User: The target is a STAS domain-containing protein from Pseudoalteromonas: MSECFKFPAELTIYEVQDVHTELIAFLAGKTEVALDLSLVEELDSAGIQLAIWLVNYCRNTGVQIGTLALSDLLTARLSLLNVALTDPTTSEP

The starting nanobody, numbered sequentially along its chain, is: QLQLVESGGGLVQAGGSMRLSCAASRNSDLSYMGWHRQAPGKQRELVAKIVLGRIGYADSVKGRFTISRDNTKNTVYLQMNSLKVEDTAVYYCAADSSSEFQFYWGQGTQVTVSS

This is the structural model for those sequences.
């Protein structure tokens, strides 16, 4: 079964660089992962940019998002992006 | 802005070898570099990648293709041996910039393998 990456409660300009570094390492060598953003309670424009990057990165590098858990805050804030994060999809590599 | 320029493509006989190069305009923040290909009428597929020093290959090319990276020249290579007609495709260089959170594609280079 897929390994799971758990996001911190704060996903803002103060966290995104460290989270990005951890995500790159986590995603390396995997074809399917689970993403747990259910604890995210604070989000800014940098966090949104990270989320957009993540979906594109997985699509382009052949990593499927098999399970995706979102907090209520994140669901509300990603209405423009909800298609990219709400369901696992096969991405074009 | 990152620029990726592929070179080295062309016509080759089945069983032959070919080396593709991709020059990147910078190298210091590229966490992903890789090669993808798109055959006529097919979806673009991953061929080989380097992510934080880890190398991955598509099953269809494992043992025949080798990806490598020369950071002093900002270049990634794809050595293709034992080429098959099925390897005919446009080969695209790709990179991910960690400082920009942006994925970049080159313009592609045609590889044609004749029987």
């Amino acid at each position: 079964m897929s390994e799971c990456f758990k996001f911190p409660a704060e996903l803002t300009i103060y966290e995104v660089q460290d989270v990005h570094t951890e995500l790159i390492a986590f995603l390396a060598g995997k074809t399917e992962v689970a993403l747990d953003l259910s604890l995210v309670e604070e989000l800014d424009s940098a966090g949104i940019q990270l989320a957009i990057w993540l979906v594109n990165y997985c699509r382009n590098t052949g990593v499927q998002i098999g399970t995706l858990a979102l907090s209520d805050l994140l669901t509300a804030r990603l209405s423009l992006l909800n298609v990219a994060l709400t369901d696992p999809t096969t991405s074009e590599p | 802005q990152l620029q990726l320029v592929e070179s080295g493509g062309g016509l080759v006989q089945a069983g032959g070898s070919m080396r593709l190069s991709c020059a990147a305009s910078r190298n210091s923040d590229l966490s992903y570099m890789g090669w993808h290909r798109q055959a006529p009428g097919k979806q673009r597929e991953l061929v080989a990648k380097i992510v934080l020093g880890r190398i991955g290959y598509a099953d269809s090319v494992k043992g025949r293709f080798t990806i490598s990276r020369d950071n002093t020249k900002n270049t990634v290579y794809l050595q293709m041996n034992s080429l098959k007609v099925e390897d005919t495709a446009v080969y695209y260089c790709a990179a991910d910039s960690s400082s920009e959170f942006q994925f970049y594609w080159g313009q592609g280079t045609q590889v044609t393998v004749s029987s």

Reply: Every effect described here rests on a computed assessment of a predicted interface, so neither structures nor outcomes are measured.

User: What does Phe101Trp do in the nanobody's CDR3?

Reply: Phe101 rests against the target's helical residues His20, Leu50 and Trp53. The swap is expected to enhance affinity greatly, and this mutant becomes the baseline. Tryptophan keeps those partners, reaches Val16 and Gln49, and hydrogen-bonds to His20. Its larger ring probably fills the site better, although binder Asp96 loses its packing against target Trp53.

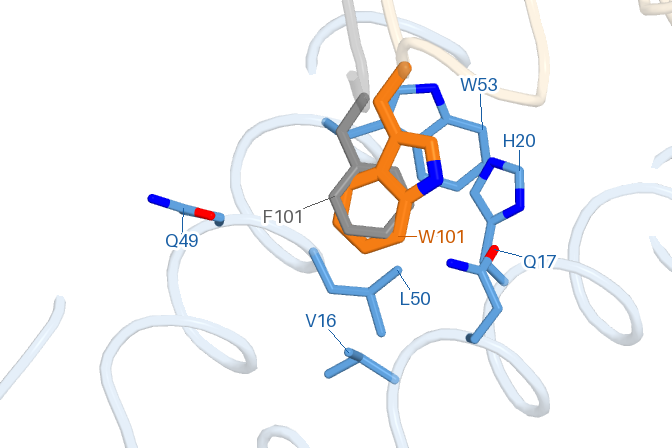
Phe101Trp, with the old side chain gray, the new one orange, and target residues including His20, Leu50 and Trp53 blue. Dashes in these pictures mark polar contacts in a single prediction; some don't hold up in repeat predictions, and the text doesn't count them.

User: And Trp101His?

Reply: Trp101 spans that patch from target Val16 to Trp53. Histidine comes out far behind in the prediction, with no reliable binding arrangement. Its smaller, more polar ring may suit the hydrophobic surface poorly.

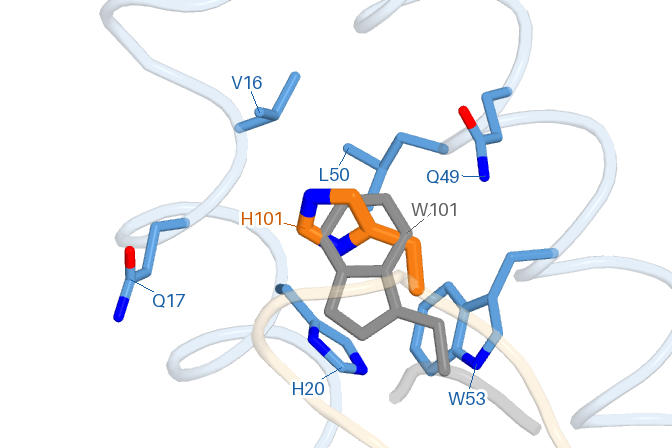
Trp101His beside target Val16, His20, Leu50 and Trp53.

User: What about Phe103Asn, also in CDR3?

Reply: Phe103 lies against target Asn60 and Thr61. Asparagine is expected to reduce affinity sharply. The complex cannot be modelled with confidence, so lost aromatic packing is only a plausible explanation.

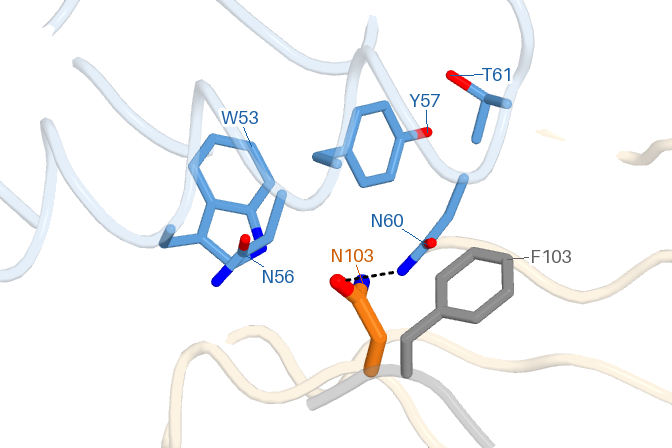
Phe103Asn near target Tyr57, Asn60 and Thr61.

User: How does Tyr32Phe fare in CDR1?

Reply: Tyr32 touches target Tyr57 and Thr61. The mutant comes out ahead in the prediction and is the new baseline. Phenylalanine keeps the same partners, suggesting that the hydroxyl is dispensable, though the contacts do not explain the gain.

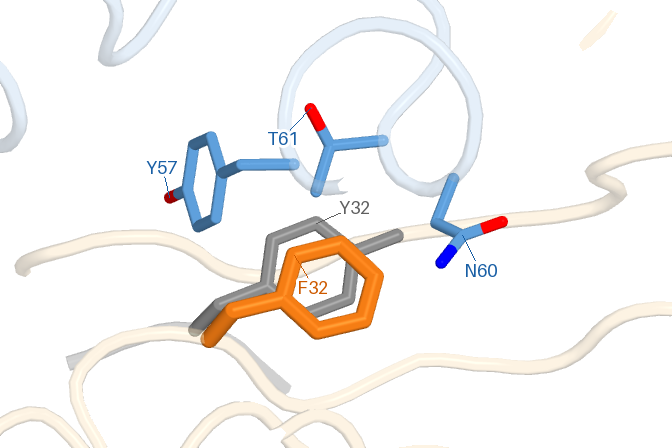
Tyr32Phe with target Tyr57, Asn60 and Thr61.

User: What happens with Trp101Tyr?

Reply: Trp101 covers target Val16, Gln49, Leu50 and Trp53 and hydrogen-bonds to His20. Tyrosine is expected to reduce affinity greatly. It bonds to the Gln17 backbone instead and loses Gln49 and Leu50, probably fitting the patch less fully. Binder Lys49 also loses its bond to the target's Lys30 backbone.

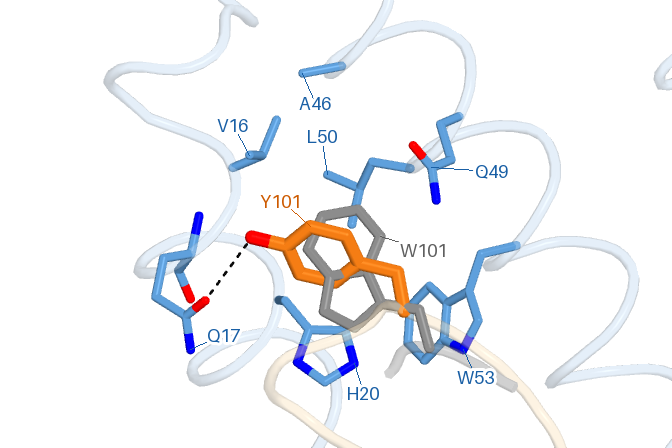
Trp101Tyr among target Val16, Gln17, His20 and Trp53.

User: And Phe32Glu?

Reply: Phe32 leans on target Tyr57 and Thr61. Glutamate falls far behind in the prediction, and no dependable pose emerges. Partly burying a charge where a ring sat may be costly.

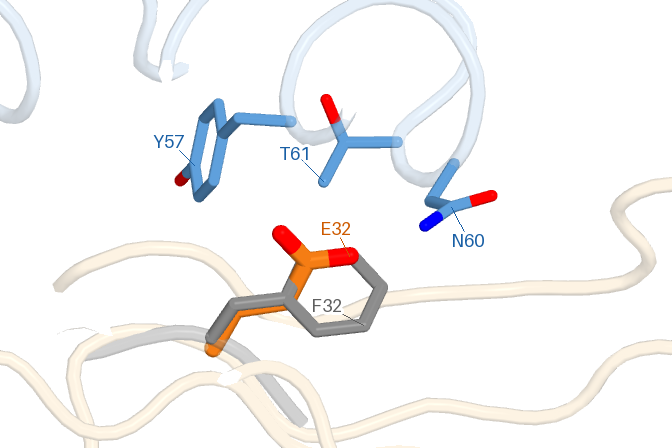
Phe32Glu laid onto the earlier design's pose, near target Tyr57 and Thr61.

User: What does Trp101Val do?

Reply: Trp101 occupies the patch around target His20 and Trp53. Valine comes out behind in the prediction, though less severely than histidine or tyrosine. It still touches His20, Leu50 and Trp53, and its backbone bonds to Gln49, but Val16 is lost. New contacts elsewhere, including a bond from binder Asp96 to target His20, may partly offset the missing ring.

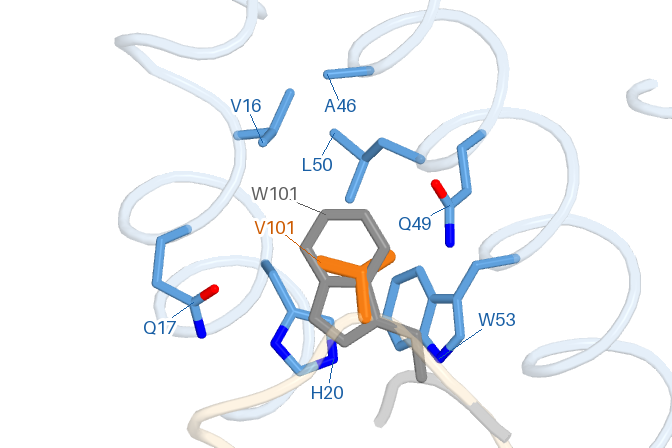
Trp101Val beside target His20, Gln49, Leu50 and Trp53.

User: What about Val51Ala + Arg54Ala + Asp96Tyr?

Reply: Val51 and Arg54 in CDR2 touch Ala28 in a target loop, while Asp96 in CDR3 hydrogen-bonds to target Trp53 and touches Tyr57. The combination is expected to enhance affinity greatly and becomes the baseline.

Both alanines still meet Ala28. Tyr96 bonds to target His20 and Trp53 and nestles against Ile24, Trp53 and Tyr57. Framework His36 and Leu46 gain contacts along target Asn60 to Gly62, while binder Ser31 and Trp101 lose Ile24 and Gln49, respectively. Tyr96 plausibly helps by bridging the helical surfaces, but this mutant cannot apportion the credit.

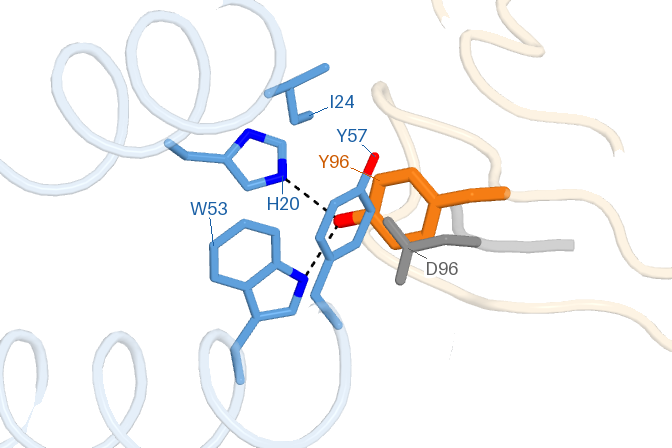
Asp96Tyr with target His20, Ile24, Trp53 and Tyr57.

User: How does Phe32Tyr + Ala51Val + Trp101Phe compare?

Reply: In this baseline, Phe32 touches target Thr61, Ala51 touches Ala28, and Trp101 covers Val16, Gln17, His20, Leu50 and Trp53. The mutant comes out far behind in the prediction. Tyr32 and Val51 keep their positions' partners, but Phe101 retains only His20, and binder His36 loses its packing against target Asn60. Reduced coverage at 101 is a likely contributor, though it is not isolated here.

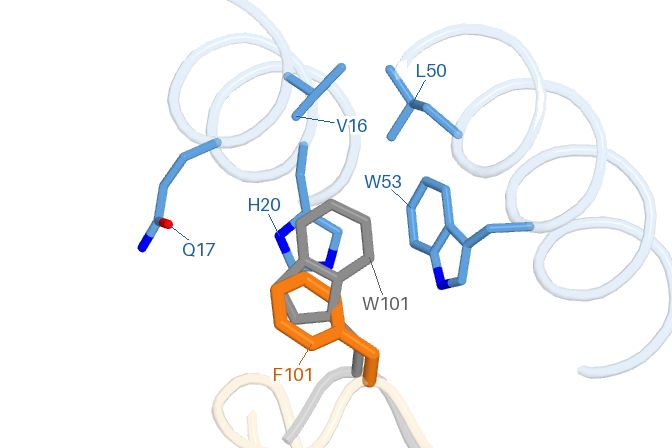
Trp101Phe among target Val16, His20, Leu50 and Trp53.

User: And Leu52Ile + Ala54Thr + Tyr96Phe?

Reply: Leu52 in CDR2 lies across target Ile24, Ala25 and Ala28, Ala54 meets Ala28, and Tyr96 bonds to His20 and Trp53. Together the swaps are expected to reduce affinity strongly. Ile52 only grazes Ile24 and Ala28, Thr54 shifts to bond with the target's Gly29 backbone, and Phe96 keeps the ring contacts without the hydrogen bonds. Looser CDR2 packing and the missing hydroxyl could both matter.

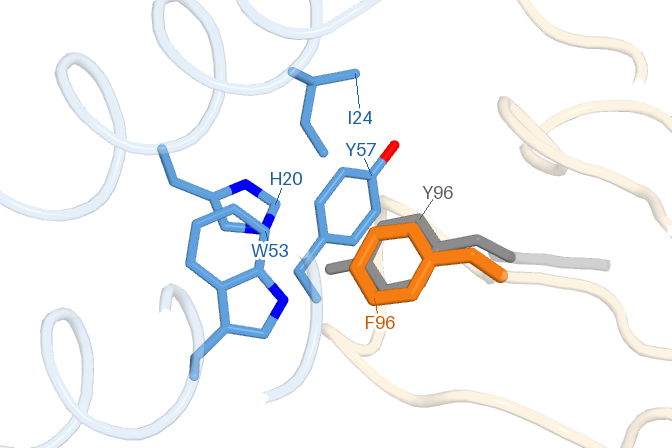
Tyr96Phe beside target His20, Ile24, Trp53 and Tyr57.

User: What does Tyr96Val do alone?

Reply: Besides bonding to target His20 and Trp53, Tyr96 contacts Ile24 and Tyr57. Valine lands far behind in the prediction. It makes no lasting contact with the target, probably because it is too short to reach.

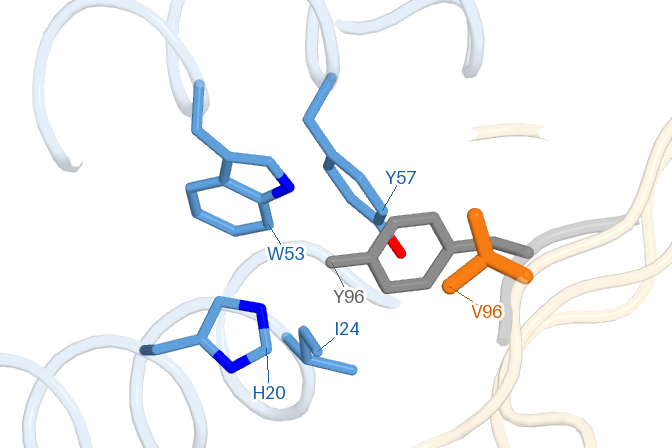
Tyr96Val near target His20, Ile24, Trp53 and Tyr57.

User: What about Phe32Gln?

Reply: Phe32 sits against target Thr61. Glutamine is expected to reduce affinity. It keeps Thr61 and adds a hydrogen bond to Tyr57, while binder Leu52 loses target Ile24. The new bond apparently does not repay the loss of a nonpolar ring.

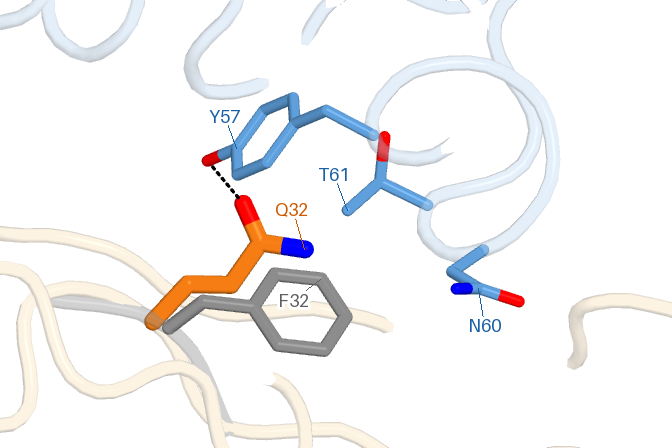
Phe32Gln with target Tyr57, Asn60 and Thr61.

User: How does Ser28Ala + Ala51Val + Tyr96Glu fare?

Reply: The binder's Ser28, in CDR1, has no persistent target contact. Ala51 touches the target's Ala28, and Tyr96 links His20, Ile24, Trp53 and Tyr57. This mutant comes out far behind in the prediction. Binder position 28 stays out of contact and Val51 still meets target Ala28. Glu96 keeps the Trp53 bond and the Tyr57 contact but loses His20 and Ile24, which may explain part of the drop.

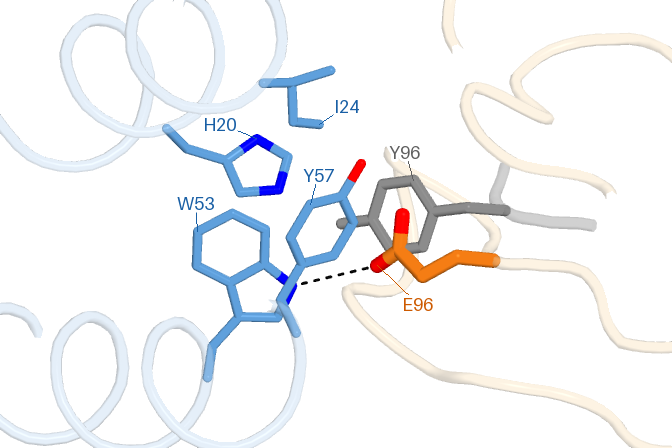
Tyr96Glu within the combined mutant, beside target His20, Ile24, Trp53 and Tyr57.

User: And Ala51Arg + Ser98Tyr + Phe103Asn?

Reply: Ala51 meets target Ala28, Ser98 in CDR3 brushes His20 and Ile24, and Phe103 rests on Tyr57, Asn60 and Thr61. These swaps are expected to reduce affinity greatly, and the nanobody's placement becomes uncertain. Phe103Asn alone does similar harm in an earlier baseline and might suffice, leaving the effects of the bulkier Arg51 and Tyr98 unknown.

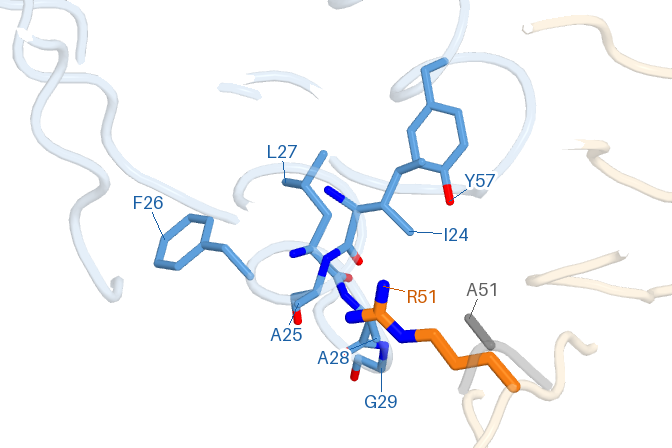
Ala51Arg laid onto the earlier design's pose, near target Ile24, Ala28 and Gly29.

User: What does Tyr96Glu do by itself?

Reply: Tyr96 bonds to target His20 and Trp53, with its ring against Ile24, Trp53 and Tyr57. Glutamate comes out behind in the prediction. It again keeps just the Trp53 bond and the Tyr57 contact, perhaps why it costs less than valine. The larger drop with Ser28Ala + Ala51Val added suggests that one or both hurt in that setting, though the contacts do not show why.

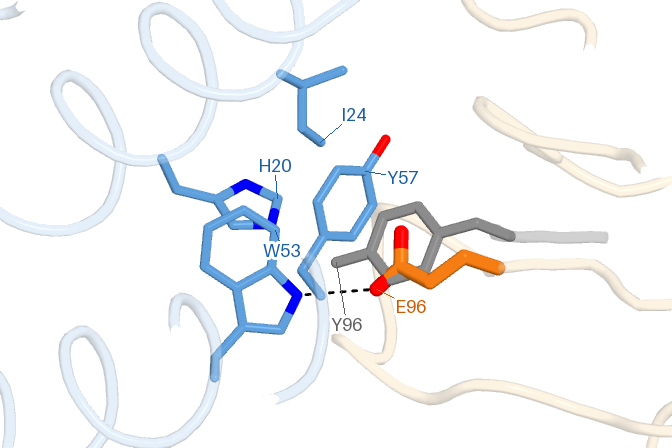
Tyr96Glu alone, with target His20, Ile24, Trp53 and Tyr57.

User: What about Lys49Asp in CDR2?

Reply: Lys49 touches target Gly29 and hydrogen-bonds to the backbones of Lys30 and Thr61. Aspartate is expected to reduce affinity sharply, and no trustworthy complex is predicted. A short, negative side chain probably cannot replace lysine's long reach and its ability to donate bonds to backbone carbonyls.

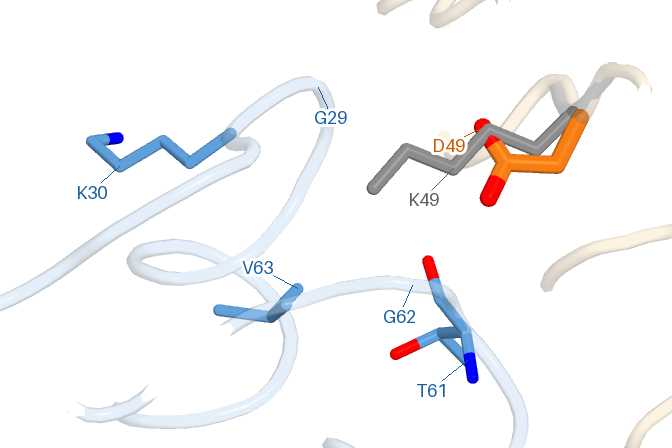
Lys49Asp laid onto the earlier design's pose, near target Gly29, Lys30 and Thr61.

User: Which design is best overall, and what does this target want from a binder?

Reply: The best carries Tyr32Phe + Val51Ala + Arg54Ala + Asp96Tyr + Phe101Trp. It comes out far ahead of the start in the prediction, with a confidently modelled interface. Its sequence is: QLQLVESGGGLVQAGGSMRLSCAASRNSDLSFMGWHRQAPGKQRELVAKIALGAIGYADSVKGRFTISRDNTKNTVYLQMNSLKVEDTAVYYCAAYSSSEWQFYWGQGTQVTVSS

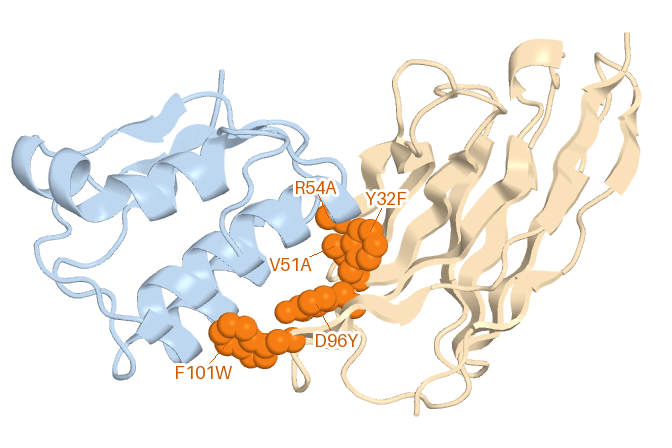
The whole final complex, with the target pale blue, the binder pale orange, and side chains that differ from the start as orange spheres.

The predictions favor large aromatic CDR3 side chains against the target's helices. Tryptophan at 101 covers the patch around target Val16, His20, Leu50 and Trp53. Tyrosine at 96 combines ring packing with hydrogen bonds to His20 and Trp53, and phenylalanine at 103 covers Tyr57, Asn60 and Thr61.

Around this core, they favor phenylalanine at 32 beside target Thr61 and lysine at 49 reaching the target's backbone. Leu52 and alanines at 51 and 54 fit near target Ala28, though those positions are only changed in combinations. Framework His36, Leu46 and Trp105 add contacts around target Asn60 to Gly62, but their importance is untested.

The predictions disfavor smaller residues at 101, even aromatic ones, valine or glutamate at 96, asparagine at 103, glutamine or glutamate at 32, and aspartate at 49.